Side-chain substitutions in a minibinder against a bacterial UPF0102 protein

The starting design was a 74-residue minibinder with four strands followed by a helix, and it had no well-defined position on its target, the bacterial UPF0102 protein G01um10145_99. All structures and effects on binding described here were computed, and none has been tested at the bench.

Target sequence: MSTVTAGRLGEQTALKLLTKAGYKIIDRNFRSKFGEIDLVAIDGDTLVFVEVKTRWNRKFGLPEEAVNYWKIRSITKTGEYYKLLHPNTPDLLRIDVVAVEVANNRIQEARLIQNVT

Starting binder sequence: EKTEFLKKIKKSDRLDALLYRVEYDDGYIRFAAVYLRNGNVIRVKFYPGSTPIDEIIKDLDAILEARYDEFFLQ

Predicted structure:
């Protein structure tokens, strides 16, 4: 399975999981010079920026903390920029992660991890 | 695909797991554990169809126990 195909499967899975968790998805694949946000959602009174992490080769994974630190900083800057562009969204900001594991072209697990800041 | 409900495991008033058997159109079979907090799905985990049910239930119990604090931080 290619990384592009795994990424699309991961994002589709995240959309289903977030919808079932009660989130309202308001934007997808927001890009700026500061970085990218995979999904933008509203969870009650909170504007949520969602990173979708897809693993499709469990034999060799990256250290979770190293990737999370730099990615969190990028998402934070990008999300603050998003809020400036969309002032009618909630004022409370949060970053969530959806972790998706794929093997044999099938979803093996999907997890919602709230408030990773 | 076809799904068959097998079992509900209730950990607290707010945290449940539902176990299903899933059969795909090509005959492939898996088990799916669906985890709910306050009625909302927060996690789905699949197991190969060859996995013994008692092993799946032990894994469900372990996950519910290990993740209890995370579920209450919201």
């Amino acid at each position: 399975m290619s990384t592009v195909t795994a990424g699309r499967l991961g994002e589709q899975t995240a959309l289903k999981l977030l919808t079932k968790a009660g989130y309202k998805i308001i934007d997808r694949n927001f890009r700026s010079k500061f970085g990218e946000i995979d999904l933008v959602a509203i969870d009650g009174d909170t504007l949520v920026f969602v990173e979708v992490k897809t693993r499709w080769n469990r034999k060799f994974g990256l250290p979770e903390e190293a990737v999370n630190y730099w990615k969190i900083r990028s998402i934070t800057k990008t999300g603050e920029y998003y809020k400036l562009l969309h002032p009618n969204t909630p004022d409370l900001l949060r970053i969530d992660v959806v972790a998706v594991e794929v093997a044999n072209n099938r979803i093996q697990e999907a997890r919602l991890i709230q408030n990773v800041t | 695909e076809k799904t068959e409900f097998l079992k509900k495991i209730k950990k607290s008033d707010r945290l449940d797991a539902l176990l299903y058997r899933v059969e795909y159109d090509d005959g492939y079979i898996r088990f799916a554990a669906v985890y709910l907090r306050n009625g909302n799905v927060i996690r789905v985990k699949f197991y190969p169809g060859s996995t013994p049910i008692d092993e799946i239930i032990k894994d469900l119990d372990a996950i519910l126990e290990a993740r209890y604090d995370e579920f209450f931080l919201q």

Each trial made substitutions in the binder and was compared with the running best, which at first was the starting design.

1. R37A, K45Q and F46M together ranked lower than the start. They removed positive charges from the binder's third and fourth strands and replaced an aromatic ring on the fourth with a flexible methionine. Neither design had a reliable placement on the target, so the drop could not be traced to a contact.

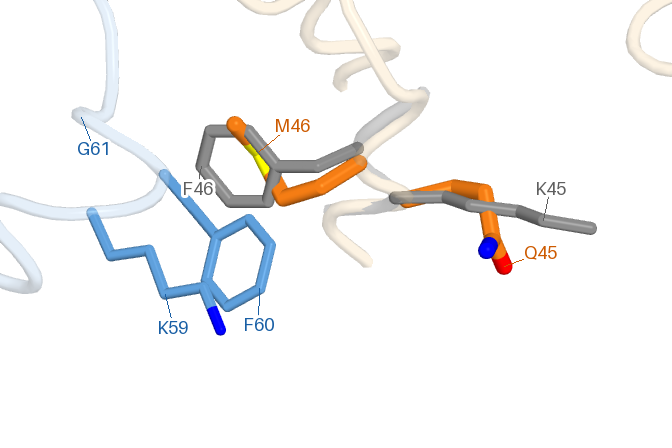
Binder substitutions F46M and K45Q near target K59, F60 and G61, with old side chains in gray, new ones in orange and target residues in blue. Only one of the repeated predictions is pictured each time, with dashes for its possible hydrogen bonds; the text follows the consensus of the predictions, so the two can differ.

2. Combining D26G, N40L and F46M also gave a lower rank. A binder loop lost an acidic side chain and gained backbone freedom, while the fourth strand traded an amide for leucine and again lost its phenylalanine. The binder's position remained uncertain.

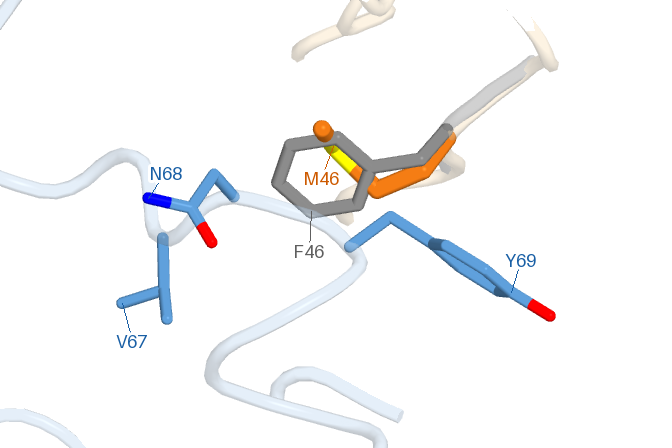
Binder substitution F46M, with target V67, N68 and Y69.

3. With Y24A, R30T and F46E, the design ranked below the start. Large side chains on the second, third and fourth strands became smaller, and the net charge moved toward negative. That left less surface available for packing, although there was no dependable interface against which to check this explanation.

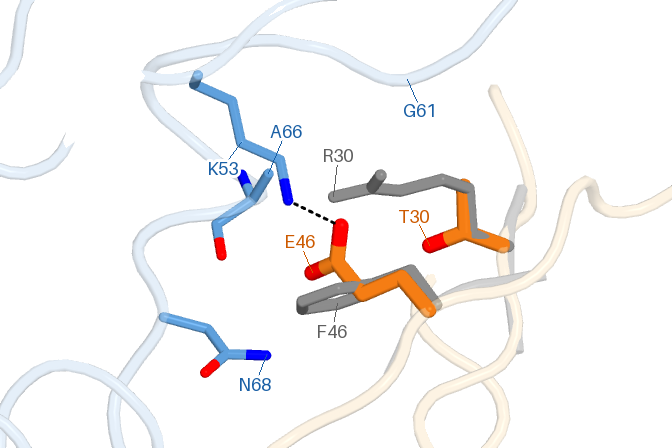
F46E and R30T on the binder, shown with target K53, G61, A66 and N68.

4. Y28W, N40Y and F46N lowered the rank. The binder gained aromatic bulk on its third strand and at the beginning of the fourth, and lost a ring farther along the fourth. Redistributing the rings this way did not settle it on the target.

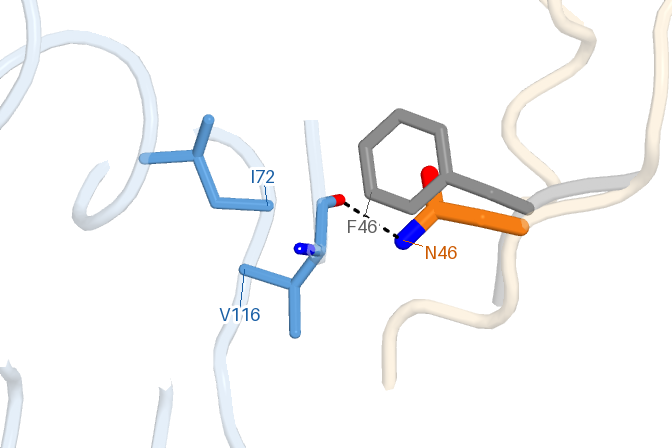
The binder's F46N substitution, with target I72 and V116.

5. The variant carrying Y28R, K45A and Q74A ranked lower. In effect, a positive charge moved from the fourth strand to the third, and the side chain at the binder's C terminus was shortened. No trustworthy contacts were available to explain the result.

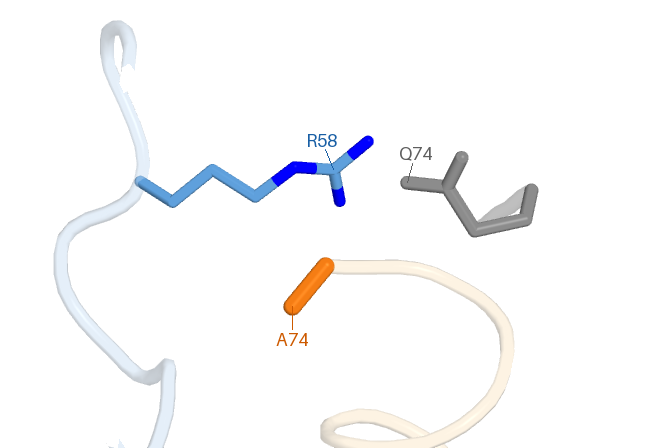
Q74A on the binder, shown with target R58.

6. R37K paired with N40E came out below the running best. The first substitution kept a positive charge on the third strand but offered fewer hydrogen-bond donors, and the second put an acid on the fourth. The model still could not place the binder with confidence.

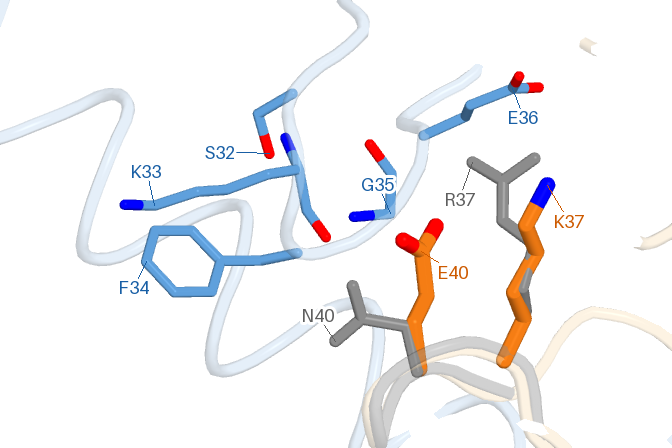
Binder substitutions N40E and R37K, with the target stretch from S32 to E36.

7. R30Y, R43W and K45H ranked lower as a group. Basic side chains on the third and fourth strands gave way to rings, which can bury more flat surface, but no consistent interface formed.

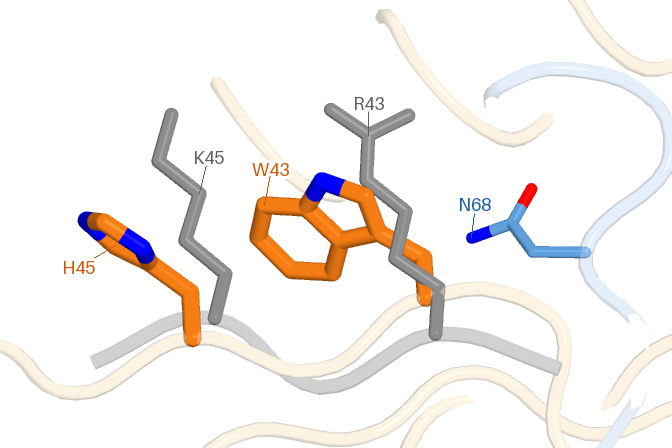
R43W and K45H on the binder, alongside target N68.

8. D26R with R43I ranked lower, leaving the start as the running best. The charge at the loop position was reversed, and the fourth strand received a branched hydrophobic residue. Isoleucine generally suits a strand, yet the binder's placement stayed unresolved.

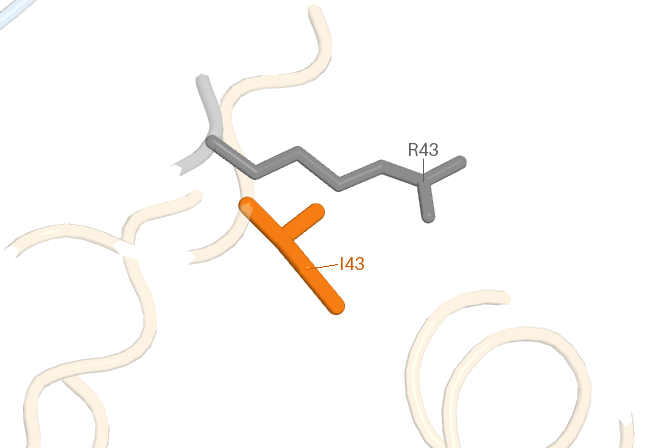
Binder substitution R43I, with no target residue close enough to draw.

9. Y28V, R43H and E70W ranked far higher, and all three were carried into the new running best. The binder now had a defined position, with its fourth strand paired backbone to backbone against a strand near the target's C terminus. On the fourth strand, binder H43 hydrogen-bonded to target E109 and lay against both E109 and R111. Binder V28, on the third strand, touched target R106, while W70 on the binder's helix rested against target I113 and Q114. Histidine plausibly suited its site because a compact, mostly neutral ring can donate a hydrogen bond to glutamate without repelling the neighboring arginine. The substitutions arrived together, however, so the gain could not be assigned to any one of them.

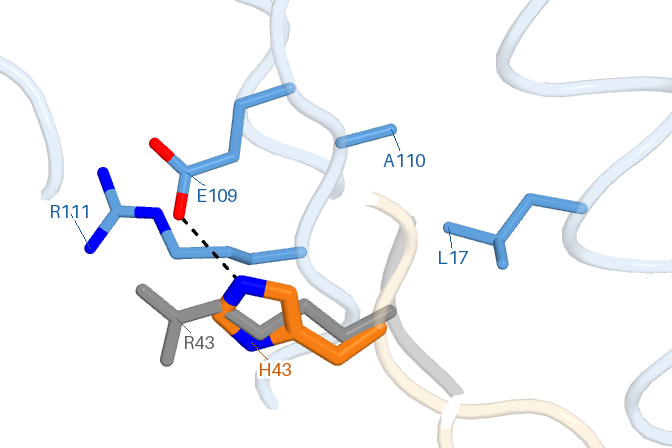
The binder's R43H substitution, with target L17, E109, A110 and R111.

10. D26W and V44N ranked far lower than the new running best, and the binder lost its defined position. Binder D26 had formed a salt bridge from its loop to target R106, which tryptophan could not replace. Binder V44 had shared a backbone hydrogen bond with target A110. Asparagine keeps those backbone atoms but favors strands less than valine does, so either substitution could have contributed.

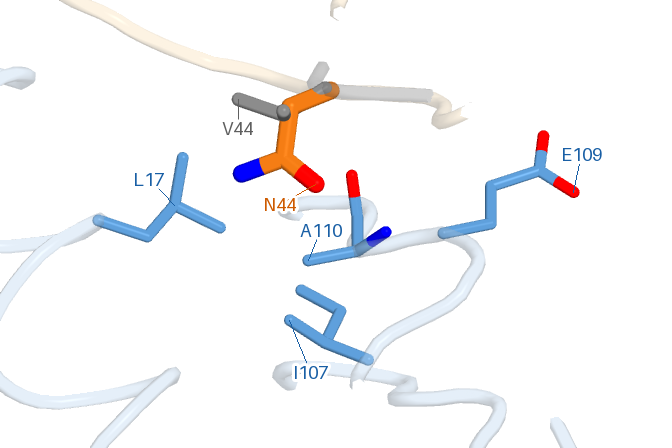
V44N on the binder, shown with target L17, I107, E109 and A110.

11. I42L alone sent the rank far lower. Binder I42, on the fourth strand, had been hydrogen-bonded through its backbone to that of target L112, whereas the variant could not be placed reliably. Leucine has the same size but branches one carbon farther from the backbone. The branching of isoleucine may have helped hold the strand in shape, though the contact itself did not explain so large a fall.

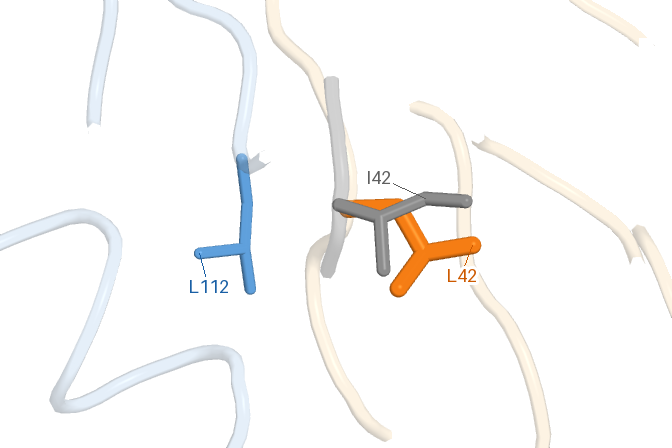
Binder substitution I42L beside target L112.

12. The combination of I9R, D54E and L60I ranked far lower. Binder I9 on the first strand and D54 and L60 in the helix had made no persistent contact with the target, yet the docking became uncertain. An indirect effect on the binder's own fold was possible, since a hydrophobic residue became charged and isoleucine suits a helix less well than leucine.

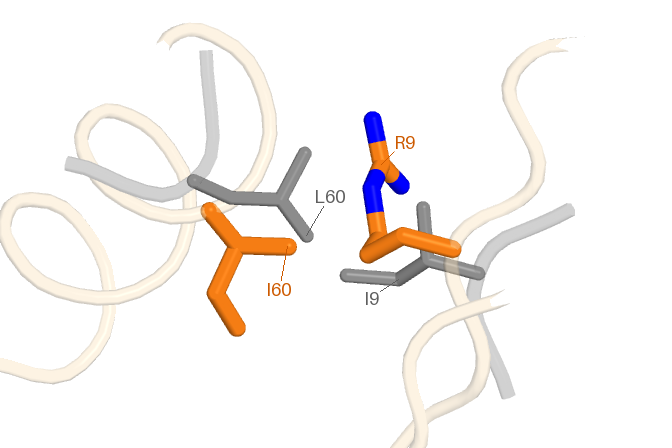
I9R and L60I on the binder, with no target residue near enough to show.

13. With D26L and R30L, the design fell far below the running best and no longer docked consistently. Binder D26 had supplied the salt bridge to target R106. Binder R30, on the third strand, had packed against that same arginine and hydrogen-bonded to the backbone of target I107. Leucine removed the close approach of like charges, but any benefit was apparently outweighed, perhaps because neither new side chain could make polar contacts.

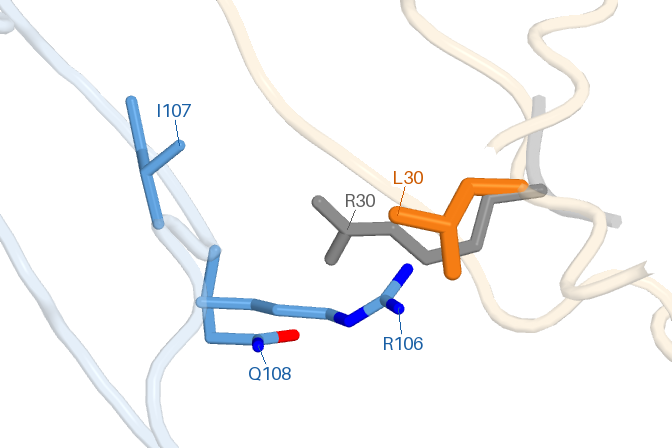
The binder's R30L substitution, with target R106, I107 and Q108.

14. Y24W, I42F and F46Y ranked far lower. Binder Y24, on the second strand, had leaned on target R106, and binder I42 had paired with target L112. Binder F46 had packed against target I107 and Q108, with a backbone hydrogen bond to the latter. All three side chains grew, and the placement became unreliable. Crowding was one possibility, but position 42 had already proved sensitive to a substitution that added no bulk.

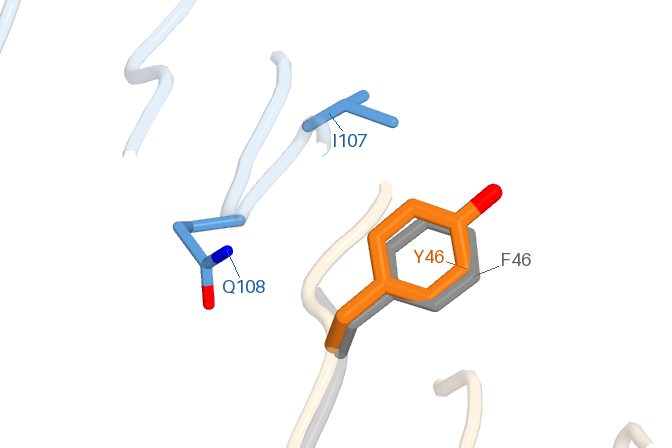
F46Y on the binder, next to target I107 and Q108.

15. R67Y ranked higher and became part of the running best. From the binder's helix, R67 had packed against target R111 and hydrogen-bonded to the backbone of target L112, whereas the tyrosine only grazed R111. Binder R37 also lost its hydrogen bond to target Q114, and binder W70 its contact with target I113. These losses did not explain a gain. Removing a positive charge from beside target R111 may have been worth more than the contacts given up.

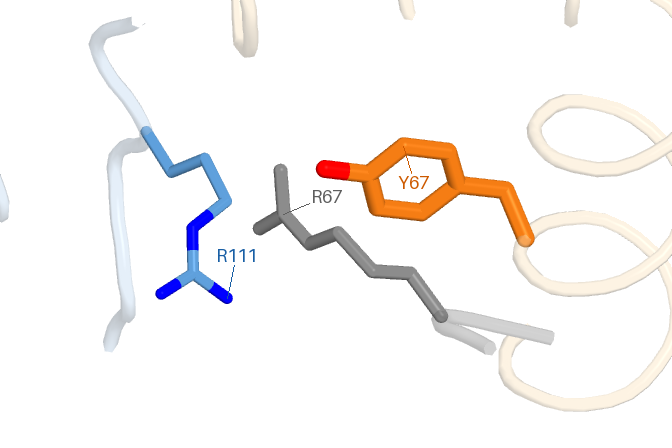
Binder substitution R67Y, with target R111.

16. H43N together with K45Y ranked far lower, leaving the binder without a clear position. Both sites lay on its fourth strand, where H43 had hydrogen-bonded to target E109 and touched target R111, and K45 had rested against the same glutamate. Losing the histidine ring, the positive charge beside the acid, or both could have accounted for the drop.

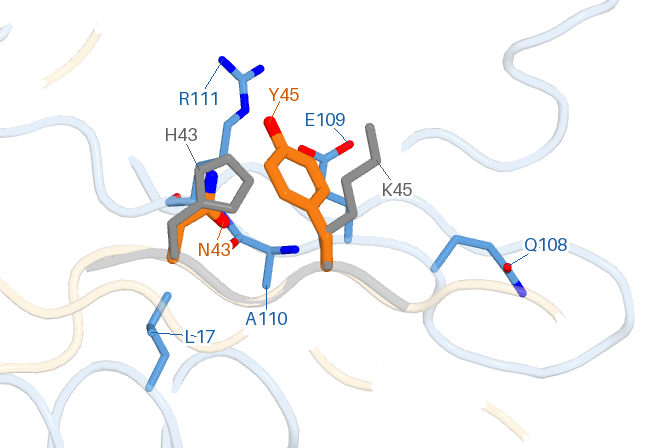
H43N and K45Y on the binder, with target L17 and Q108 through R111.

17. D69I and W70E raised the rank, and both were kept. Neither helix position made a lasting target contact before or after, so the interface offered no direct explanation. The pair shifted an acidic group along by one residue and exchanged a bulky ring for a smaller hydrophobic side chain, which may have suited the binder's own helix. W70E also restored the starting glutamate, showing that the tryptophan from trial 9 was dispensable in this background.

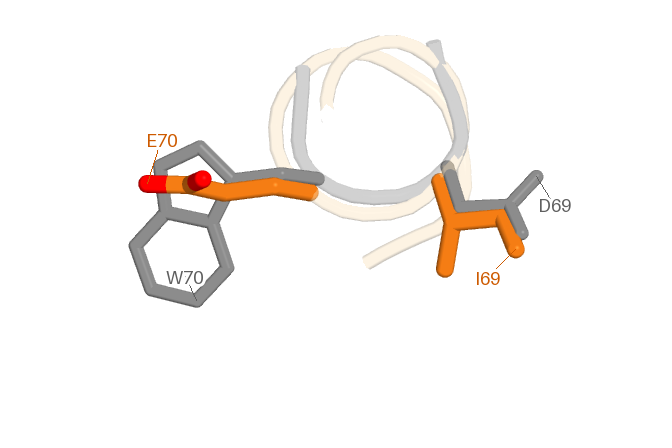
Binder substitutions W70E and D69I, with no target residue within drawing range.

18. On its own, H43N ranked far lower. The contacts of binder H43 with target E109 and R111 gave way to an uncertain placement, even with binder K45 left intact. Asparagine can also donate a hydrogen bond, so polarity alone seemed insufficient. The histidine's reach, its flat ring or its better tolerance of a strand conformation may have mattered.

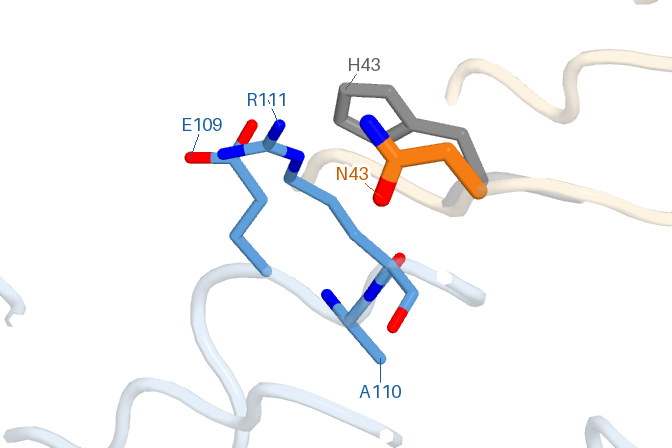
The binder's H43N substitution, with target E109, A110 and R111.

19. Y24F, D26P and H43F ranked far below the running best, and the defined interface was lost. Binder Y24, which had lain against target R106, lost its hydroxyl, while proline at binder position 26 removed the salt bridge to that arginine and constrained the loop. Phenylalanine kept a ring at binder position 43, but one unable to hydrogen-bond to target E109. These effects could not be separated.

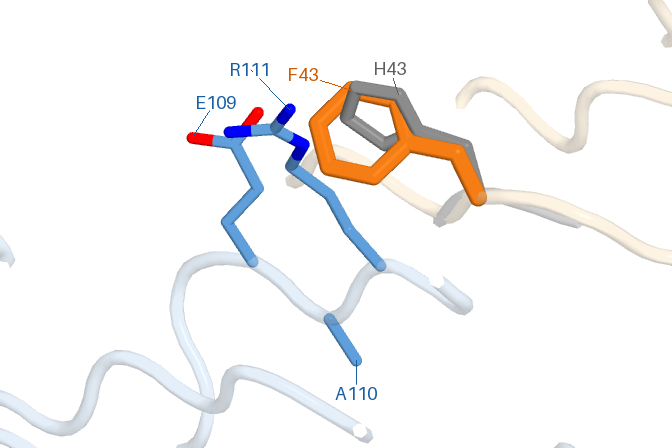
H43F on the binder, shown with target E109, A110 and R111.

The best design overall came from trial 17 and differed from the start by Y28V, R43H, R67Y and D69I. It ranked far higher than the start, and its interface was predicted with confidence.

Final binder sequence: EKTEFLKKIKKSDRLDALLYRVEYDDGVIRFAAVYLRNGNVIHVKFYPGSTPIDEIIKDLDAILEAYYIEFFLQ

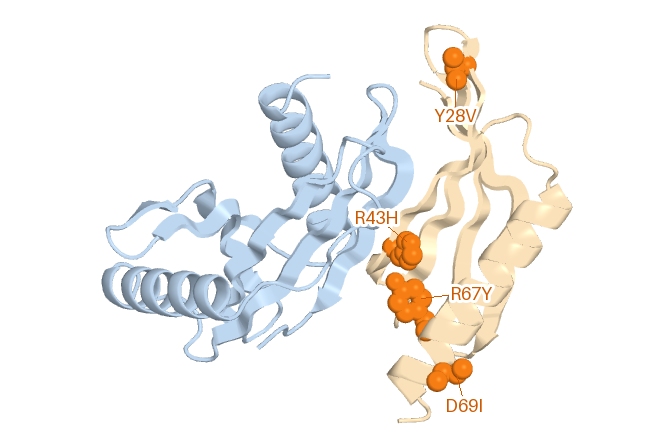
The whole final complex, with the target in pale blue, the binder in pale orange and the side chains that differ from the start as orange spheres.

Against this target, the predictions favored a binder that paired a strand with the target's backbone. Binder I42, V44 and F46 hydrogen-bonded to target L112, A110 and Q108, respectively, and F46 also packed against target I107 and Q108. At the beginning of that strand, binder N40 met target A21, while binder V41 met L17 and K20 on the same target helix and shared a backbone hydrogen bond with K20. The preferred side chains were isoleucine at binder position 42 and, on less direct evidence, valine at 44 and phenylalanine at 46.

Around that strand, the models favored side chains matched to the target's charges. Histidine at binder position 43 offered both a ring and a hydrogen bond beside target E109 and R111, with binder K45 next to the acid. Target R106 was met by the binder's aromatic Y24, acidic D26 and R30, which also reached the backbone of target I107, although none of these three was varied alone. At binder position 67, near target R111, neutral tyrosine was preferred to arginine despite making less contact.

The predictions argued most directly against leucine at binder position 42 and asparagine at 43. They also disfavored combinations that removed the polar partners around target R106, enlarged several interface side chains at once, or altered I9, D54 and L60 away from the interface. Even a residue that touched the target only through its backbone could need a particular side chain for the modeled complex to hold.